# Side-chain swaps in a minibinder against a bacterial tetratricopeptide repeat protein

The site on this bacterial tetratricopeptide repeat protein posed a problem of mixed chemistry. Its largely helical surface placed leucines and a tyrosine among charged and polar side chains, so a binder had to cover the nonpolar groups while leaving their neighbors access to water or a polar partner.

Target sequence: MALAGCQTNGADSTDGVVRTNEPSKGDVTAFGDAFDGLKTVGNVEYYASDQAVAEATNQFRAENYGNAGALFFKATQLAPNDGGAWMGLAASCDRIHRFDLADRAYGRAFKLVGASPEYYNNIGYSYLLRGKLQDARSSFLKAYELAPNDPTVANNLKLLSSSVQNIER

Starting sequence of the 68-residue minibinder: MDDDLENVPVDSPEFDEYAKEFDELYDKLTPEQQKEIDAIFLELLEKYPGQAGKLLQVLIKIAKEMLK

Modelled complex:
């Protein structure tokens, strides 16, 4: 990914500058339609990006995936180069079974965070939810290689092996 | 571990090619053979951390032998 001409709020060179990871018009419509439950979290229109990410994370942990996705998407609009926001958006899309949107968000996250253990663990779980066991195996293996001491990754590999064997019984 | 094989980084095209080759071979195995190779994989992965690219190549060889 080339360095975008993205500048801080103190520089006005952004009027004609296209940010490399800004959501497209299609993304705004698709993610907006998917996450129209934002009104259940008060005052979100005034959130800064870091506040949106923090509240989205709380909503995700509470299994409020629609609210989490709406807040993560707001965070990507406010800070399109925040790979964690894109990752959270992708994971939220997985949980509402919008794997088409999850793939869009994972693609943008990968350009920002690269080959990270969090990325591979999350997309691996996405593949598992889809029943794509081979893609899940490859992703979890990459995550394990990058973070072999992470018990979540080791458990996902073990879960995947057990799922294959149970299906074939 | 086989000293003639070289590990490859997880973000390399070679890793993806080995993973794809293993998955294709895995699909041709019987359920009993799949269970066996899964157990071998998990054991080797714990024993030899940081060598997943090399382990894929070992598993490809094992899978090919199983298919003979």
């Amino acid at each position: 990914m080339a360095l975008a001409g993205c500048q801080t709020n103190g520089a006005d060179s952004t009027d004609g500058v296209v940010r490399t990871n800004e959501p497209s018009k299609g993304d705004v419509t698709a993610f907006g339609d998917a996450f129209d439950g934002l009104k259940t979290v008060g005052n979100v229109e005034y959130y800064a990006s870091d506040q949106a990410v923090a509240e989205a994370t709380n909503q995700f942990r509470a299994e409020n995936y629609g609210n989490a996705g709406a807040l993560f998407f707001k965070a990507t609009q406010l800070a399109p180069n925040d790979g964690g926001a894109w990752m959270g958006l992708a994971a939220s899309c997985d949980r509402i079974h919008r794997f088409d949107l999850a793939d869009r968000a994972y693609g943008r996250a990968f350009k920002l965070v690269g080959a990270s253990p969090e990325y591979y663990n999350n997309i691996g779980y996405s593949y598992l939810l889809r029943g794509k066991l081979q893609d899940a195996r490859s992703s979890f293996l990459k995550a394990y290689e990058l973070a072999p001491n992470d018990p979540t990754v080791a458990n996902n590999l073990k879960l995947l092996s057990s799922s294959v064997q149970n299906i074939e019984r | 571990m086989d000293d003639d094989l070289e590990n490859v980084p997880v973000d390399s095209p070679e890793f993806d090619e080995y993973a794809k080759e293993f998955d294709e071979l895995y699909d041709k195995l019987t359920p009993e053979q799949q269970k066996e190779i899964d157990a071998i994989f998990l054991e080797l992965l714990e024993k030899y951390p940081g060598q997943a690219g090399k382990l894929l190549q070992v598993l490809i060889k094992i899978a090919k032998e199983m298919l003979k």

All structures and effects on binding reported here were computed, and none was measured in an experiment. Each step applied one or two swaps to the best binder so far, called the current lead. Residues numbered above 68 belong to the target, and all others mentioned belong to the binder.

## 1. L45K

The L45K swap was predicted to be damaging. Leu45, in the binder's second helix, had rested against target Leu141 and Tyr144, whereas the lysine variant could not be placed reliably on the target. Burying a charge against these side chains was probably unfavorable.

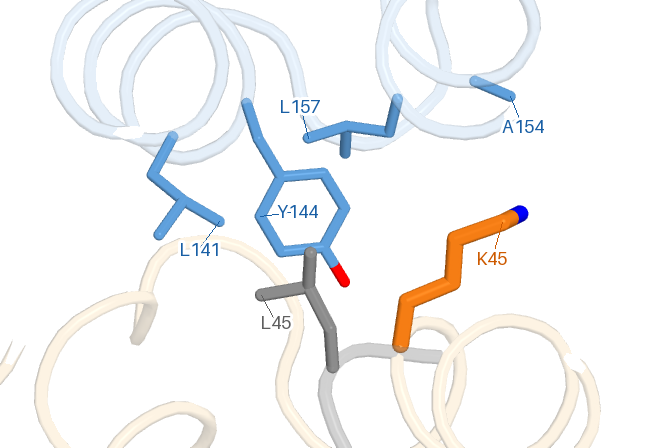
L45K is shown near target Leu141, Tyr144, Ala154 and Leu157, with the old side chain in gray, the new one in orange and target residues in blue. These views use one predicted model apiece and draw its polar contacts as dashes; the description keeps to bonds found in a majority of the models.

## 2. F15Y

Predicted affinity was lower with F15Y. Phe15, in the first helix, had contacted target Leu141 and Lys142, and no dependable binding arrangement emerged for the variant. Tyrosine adds only a hydroxyl, which may have lacked either room or a hydrogen-bonding partner.

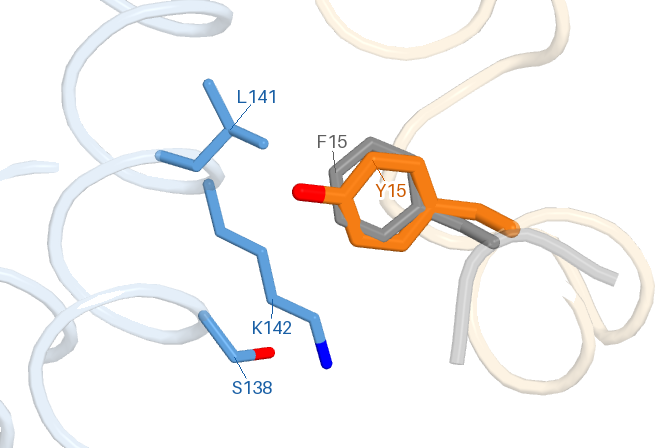
F15Y is shown with target Ser138, Leu141 and Lys142.

## 3. D23L and P31L

Together, D23L and P31L lowered predicted affinity. Asp23 in the first helix had lain against target Gln134, while Pro31 in the second had only grazed Glu168. The variant's placement was uncertain. Leucine may have suited these polar surroundings poorly, but the two effects could not be separated, and the starting design remained the current lead.

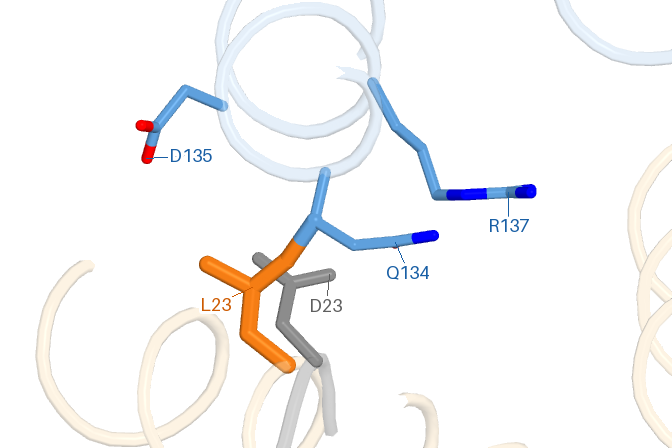
D23L appears beside target Gln134, Asp135 and Arg137.

## 4. V10I and P49K

The loop swaps V10I and P49K were predicted to be strongly advantageous. Ile10 touched the same target residues as valine had: Lys142, Glu145 and Leu146. Where Pro49 had scarcely reached target Pro148, Lys49 lay against it and hydrogen-bonded to Asn149. Binder Phe41 also gained contact with Leu157.

A larger side chain at position 10 or a more flexible loop at position 49 could have improved the fit, although neither swap was tested alone. Both were carried forward.

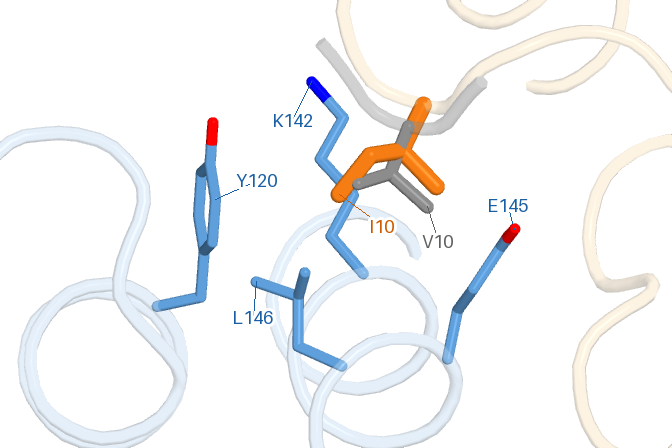
V10I is shown among target Tyr120, Lys142, Glu145 and Leu146.

## 5. D16N

D16N gave lower predicted affinity than the current lead. Asp16, in the first helix, had formed a salt bridge with target Lys142, and Asn16 made a hydrogen bond in its place. Because the two side chains are similar in size and shape, the result suggested that the negative charge itself contributed.

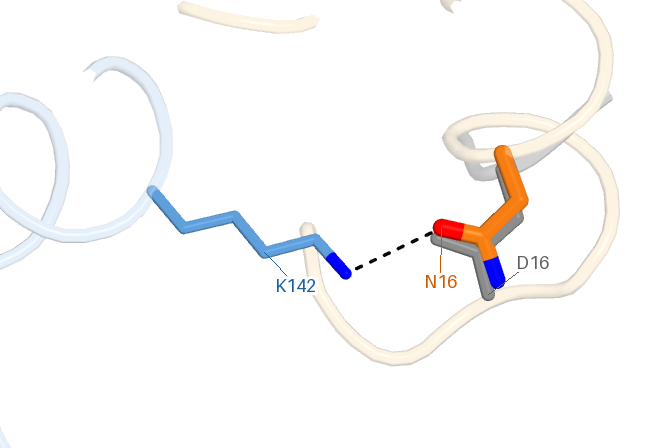
D16N is shown opposite target Lys142.

## 6. D38L

In the second helix, D38L was predicted to be damaging. Asp38 had contacted target Ser161, and Leu38 reached Val164 as well. Elsewhere, binder Asn7 gained a hydrogen bond to Glu145 and Lys49 a backbone hydrogen bond to Tyr144, while Phe15 lost contact with Leu141.

The added contacts thus brought no net benefit. One possible reason was that the leucine side chain cannot hydrogen-bond to Ser161, as aspartate had in the starting design.

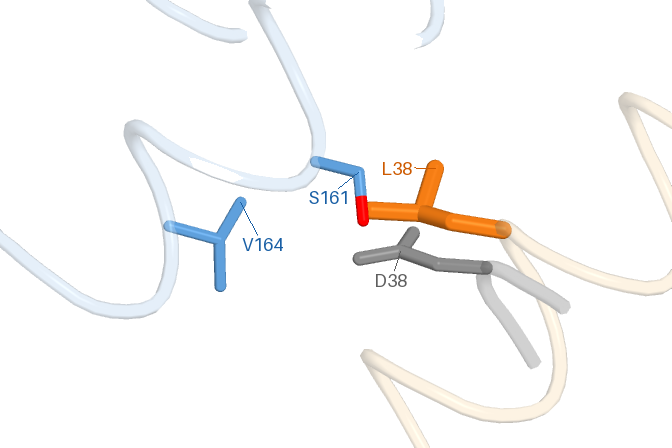
D38L appears with target Ser161 and Val164.

## 7. G50R and A52Y

Predicted affinity was far lower after G50R and A52Y. Loop residue Gly50 had made only marginal contact with target Glu145. Ala52, in the third helix, had fitted against Leu141 and Glu145, with a backbone hydrogen bond to the latter. The variant yielded no trustworthy complex, plausibly because large side chains obstructed a close approach of the binder's backbone.

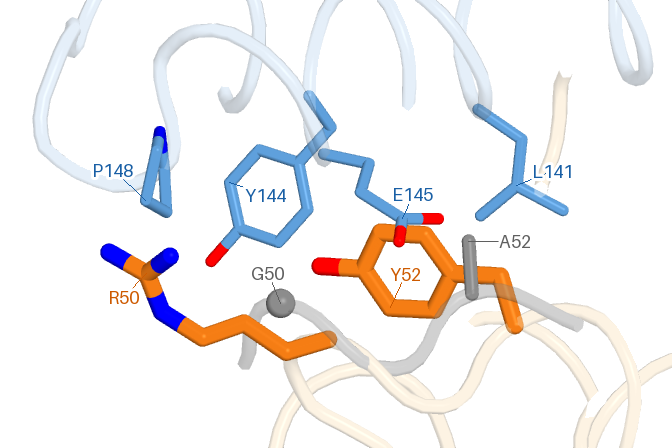
G50R and A52Y are shown with target Leu141, Tyr144, Glu145 and Pro148.

## 8. K49L and A52Q

The pairing of K49L with A52Q was predicted to be severely damaging. It replaced both the lysine that met target Pro148 and Asn149 and the alanine beside Leu141 and Glu145, and the new contacts could not be established. This step and the previous one were consistent with limited space at position 52, though each included a second swap.

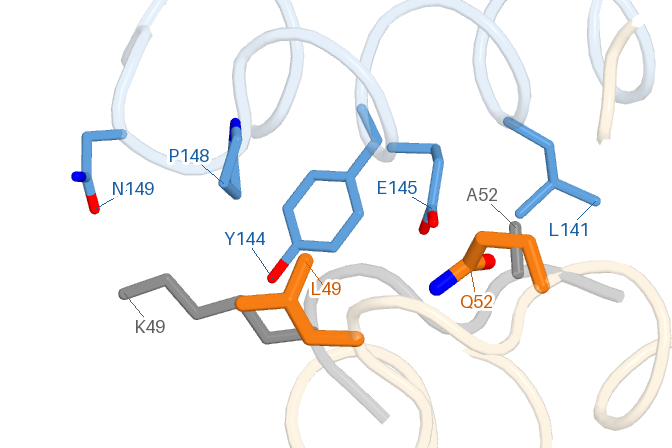
K49L and A52Q appear near target Leu141, Tyr144, Glu145, Pro148 and Asn149.

## 9. L5E and Q57R

With L5E and Q57R, predicted affinity was higher. Neither position 5, in a loop, nor position 57, in the third helix, touched the target consistently before or after. The interface nevertheless shifted: binder Leu45 reached Ala154, and Lys49 and Gly50 formed backbone hydrogen bonds to Tyr144. Lys49 gave up Pro148 and Asn149, and Lys35 drew away from Gln165.

The benefit was presumably indirect, perhaps through the binder's own conformation, and could not be assigned to either swap. Both entered the current lead.

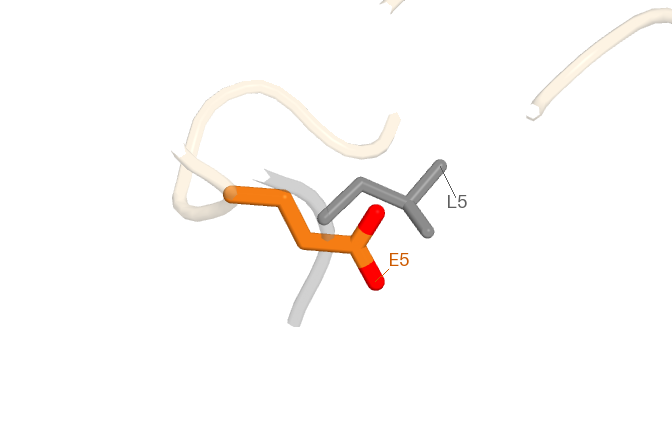
L5E is shown with the old binder laid onto the new pose and no target residue near enough to draw.

## 10. F41P

F41P was predicted to be highly damaging. From the second helix, Phe41 had spanned target Arg137, Leu141 and Leu157, whereas Pro41 made no lasting contact. The salt bridge to Arg137 passed from binder Asp23 to Asp38, which lost its hydrogen bond to Ser161, and Tyr26 parted from Val164. Proline lacks the backbone amide hydrogen used within a helix, so it probably distorted this segment as well as removing nonpolar surface.

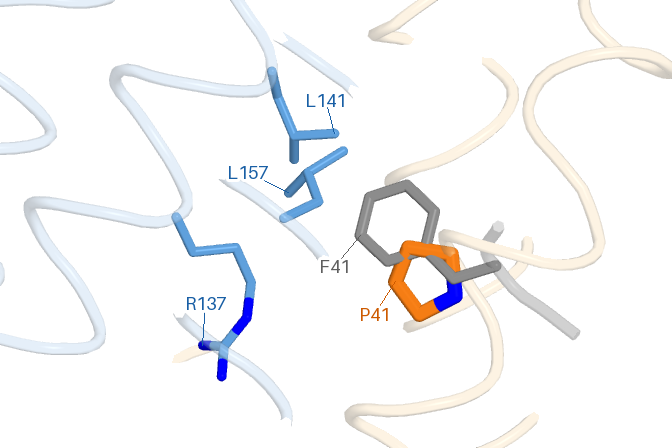
F41P is shown facing target Arg137, Leu141 and Leu157.

## 11. F41M

At the same position, F41M was predicted to be advantageous. Of the phenylalanine's target partners, Met41 retained only Leu157, so the contacts alone did not explain the gain. A flexible nonpolar side chain that favors helices may have fitted more easily than a rigid ring. This variant became the current lead.

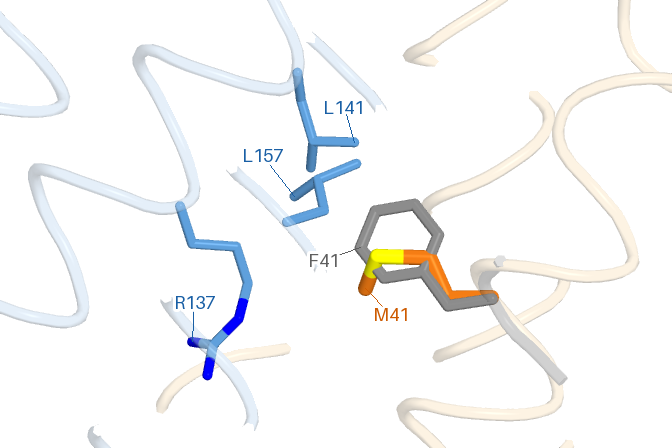
F41M is shown facing target Arg137, Leu141 and Leu157.

## 12. I10A and K35R

I10A and K35R left predicted affinity essentially unchanged. Ala10 lost the isoleucine's contact with target Leu146, but kept Lys142 and Glu145 and added a backbone hydrogen bond to Glu145. In the second helix, Arg35 settled against Gln165, which lysine had only brushed, but came near the like charge of target Arg169. Gains and losses may have balanced, and neither swap was kept.

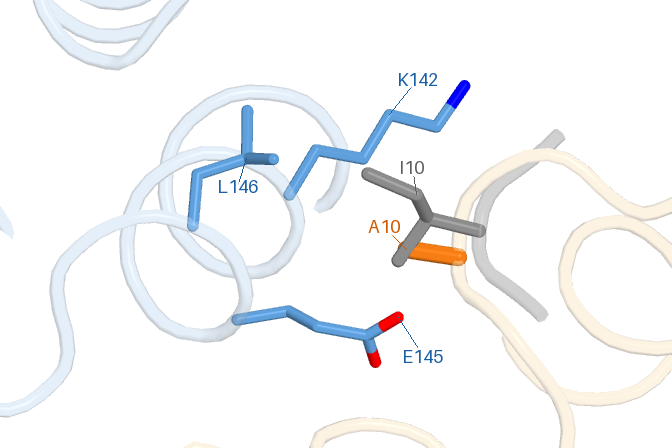
I10A appears beside target Lys142, Glu145 and Leu146.

## 13. E5I and I10V

Combining E5I with I10V gave much lower predicted affinity. Position 5 still had no persistent target contact, and Val10 kept Lys142 and Glu145 but lost Leu146. Binder Asn7 lost its hydrogen bond to Glu145, Leu45 left Ala154, and Lys49 exchanged its backbone bond to Tyr144 for contacts with Pro148 and Asn149.

Losing Leu146 had been tolerated in the previous step, so it seemed an insufficient explanation. Replacing the charge at position 5 with a nonpolar group may have mattered, but that swap was not isolated.

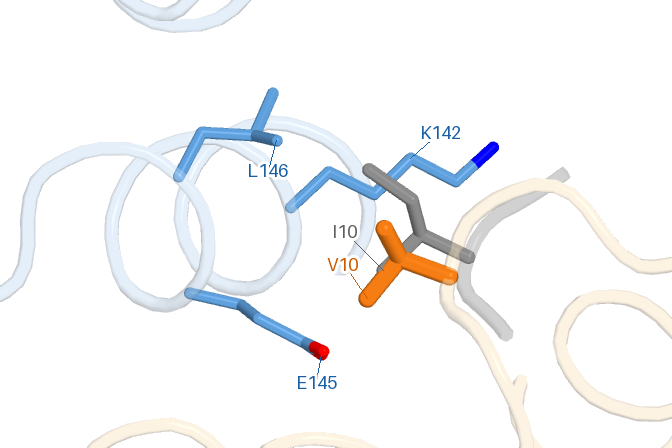
I10V appears beside target Lys142, Glu145 and Leu146.

## 14. G50Y and G53N

The glycine swaps G50Y and G53N were predicted to be very damaging. Tyr50 leaned on target Pro148 and lacked the glycine's backbone hydrogen bond to Tyr144. In the third helix, Gly53 had lightly touched Glu145, while Asn53 found no regular partner.

Binder Lys49 again moved from Tyr144 to Pro148 and Asn149, and Ala52 lost its packing against Leu141 and Tyr144, although Leu42 gained Leu157. Added bulk or reduced backbone freedom probably disturbed the close fit of this region.

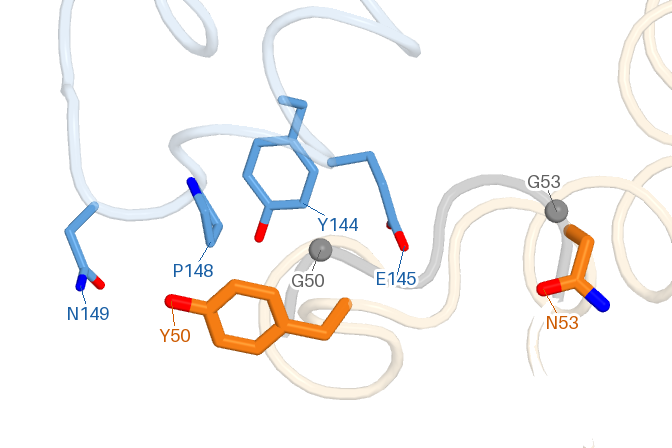
G50Y and G53N are shown with target Tyr144, Glu145, Pro148 and Asn149.

## 15. I10Q and L56Y

I10Q and L56Y were predicted to be tolerated, with no clear change. Like alanine before it, Gln10 kept target Lys142 and Glu145, lost Leu146 and made a backbone hydrogen bond to Glu145. In the third helix, Tyr56 preserved the leucine's contact with Leu141, which binder Phe15 also regained. The ring apparently supplied comparable nonpolar surface, and the current lead was retained.

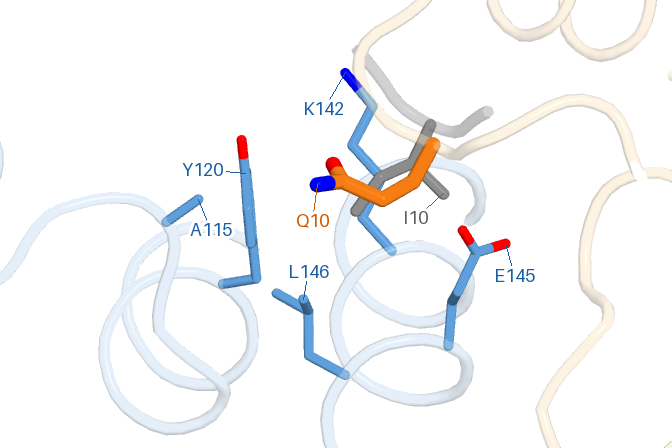
I10Q is shown among target Ala115, Tyr120, Lys142, Glu145 and Leu146.

## 16. Y26F and L45S

For Y26F with L45S, predicted affinity was far lower. Tyr26, in the first helix, had lain across target Arg137 and Val164, whereas Phe26 only skimmed Arg137. Ser45 kept the packing and backbone hydrogen bond with Tyr144 but lost Ala154 and Leu157.

Serine was probably too short and polar for that patch, in line with the preference for leucine over lysine in step 1. Removal of the Tyr26 hydroxyl may also have contributed.

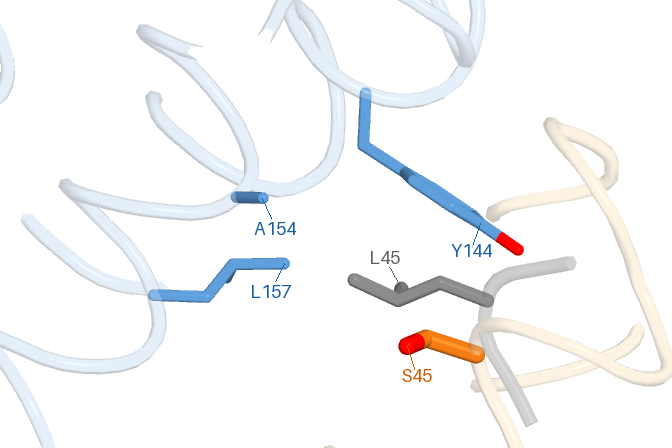
L45S appears with target Tyr144, Ala154 and Leu157.

## 17. L55Y

L55Y, in the third helix, was predicted to be strongly damaging. Leu55 had sat against target Tyr144, but Tyr55 met Leu141 instead, and binder Lys49 picked up Pro148 and Asn149. The hydrogen bonds from Asn7 to Glu145 and from Asp38 to Ser161 disappeared, as did the packing of Tyr26 on Arg137. Such scattered losses suggested that the larger ring altered how the whole binder was seated.

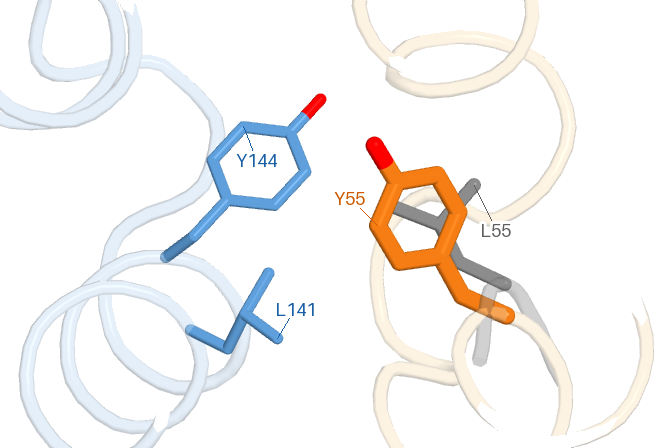
L55Y is shown next to target Leu141 and Tyr144.

## The final design and the target's preferences

The best design came from step 11 and carried L5E, V10I, F41M, P49K and Q57R. Its predicted affinity was far higher than that of the starting design, and its interface was modelled with confidence.

Final sequence: MDDDEENVPIDSPEFDEYAKEFDELYDKLTPEQQKEIDAIMLELLEKYKGQAGKLLRVLIKIAKEMLK

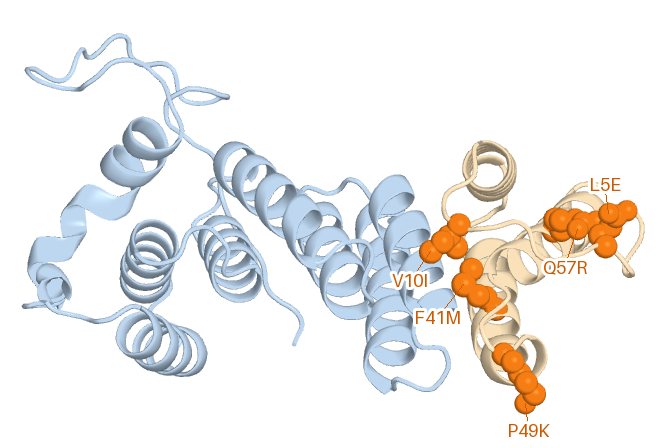
The whole final complex is shown with the target in pale blue, the binder in pale orange and the side chains that differ from the start as orange spheres.

The predictions favored nonpolar side chains over target Leu141, Tyr144, Ala154 and Leu157. Single swaps supported binder Met41 over phenylalanine, Leu45 over lysine and Leu55 over tyrosine. Beside Tyr144 and Glu145, the preferred design kept small residues at positions 50, 52 and 53, and made backbone hydrogen bonds through Lys49, Gly50 and Ala52.

Around this center, the predictions favored Phe15 and a negative charge at position 16 beside target Lys142, and aspartate over leucine opposite Ser161. Keeping Asp23 and Tyr26 near Arg137 was supported only by paired swaps. Ile10 with Lys49, and Glu5 with Arg57, likewise helped as pairs, while position 10 also accepted alanine or glutamine alongside another swap.

The changes to avoid, according to the predictions, were proline at position 41, a charged or small polar residue at 45, tyrosine at 15 or 55, loss of the aspartates that faced polar target groups, and added bulk where the binder's backbone approached Tyr144 and Glu145.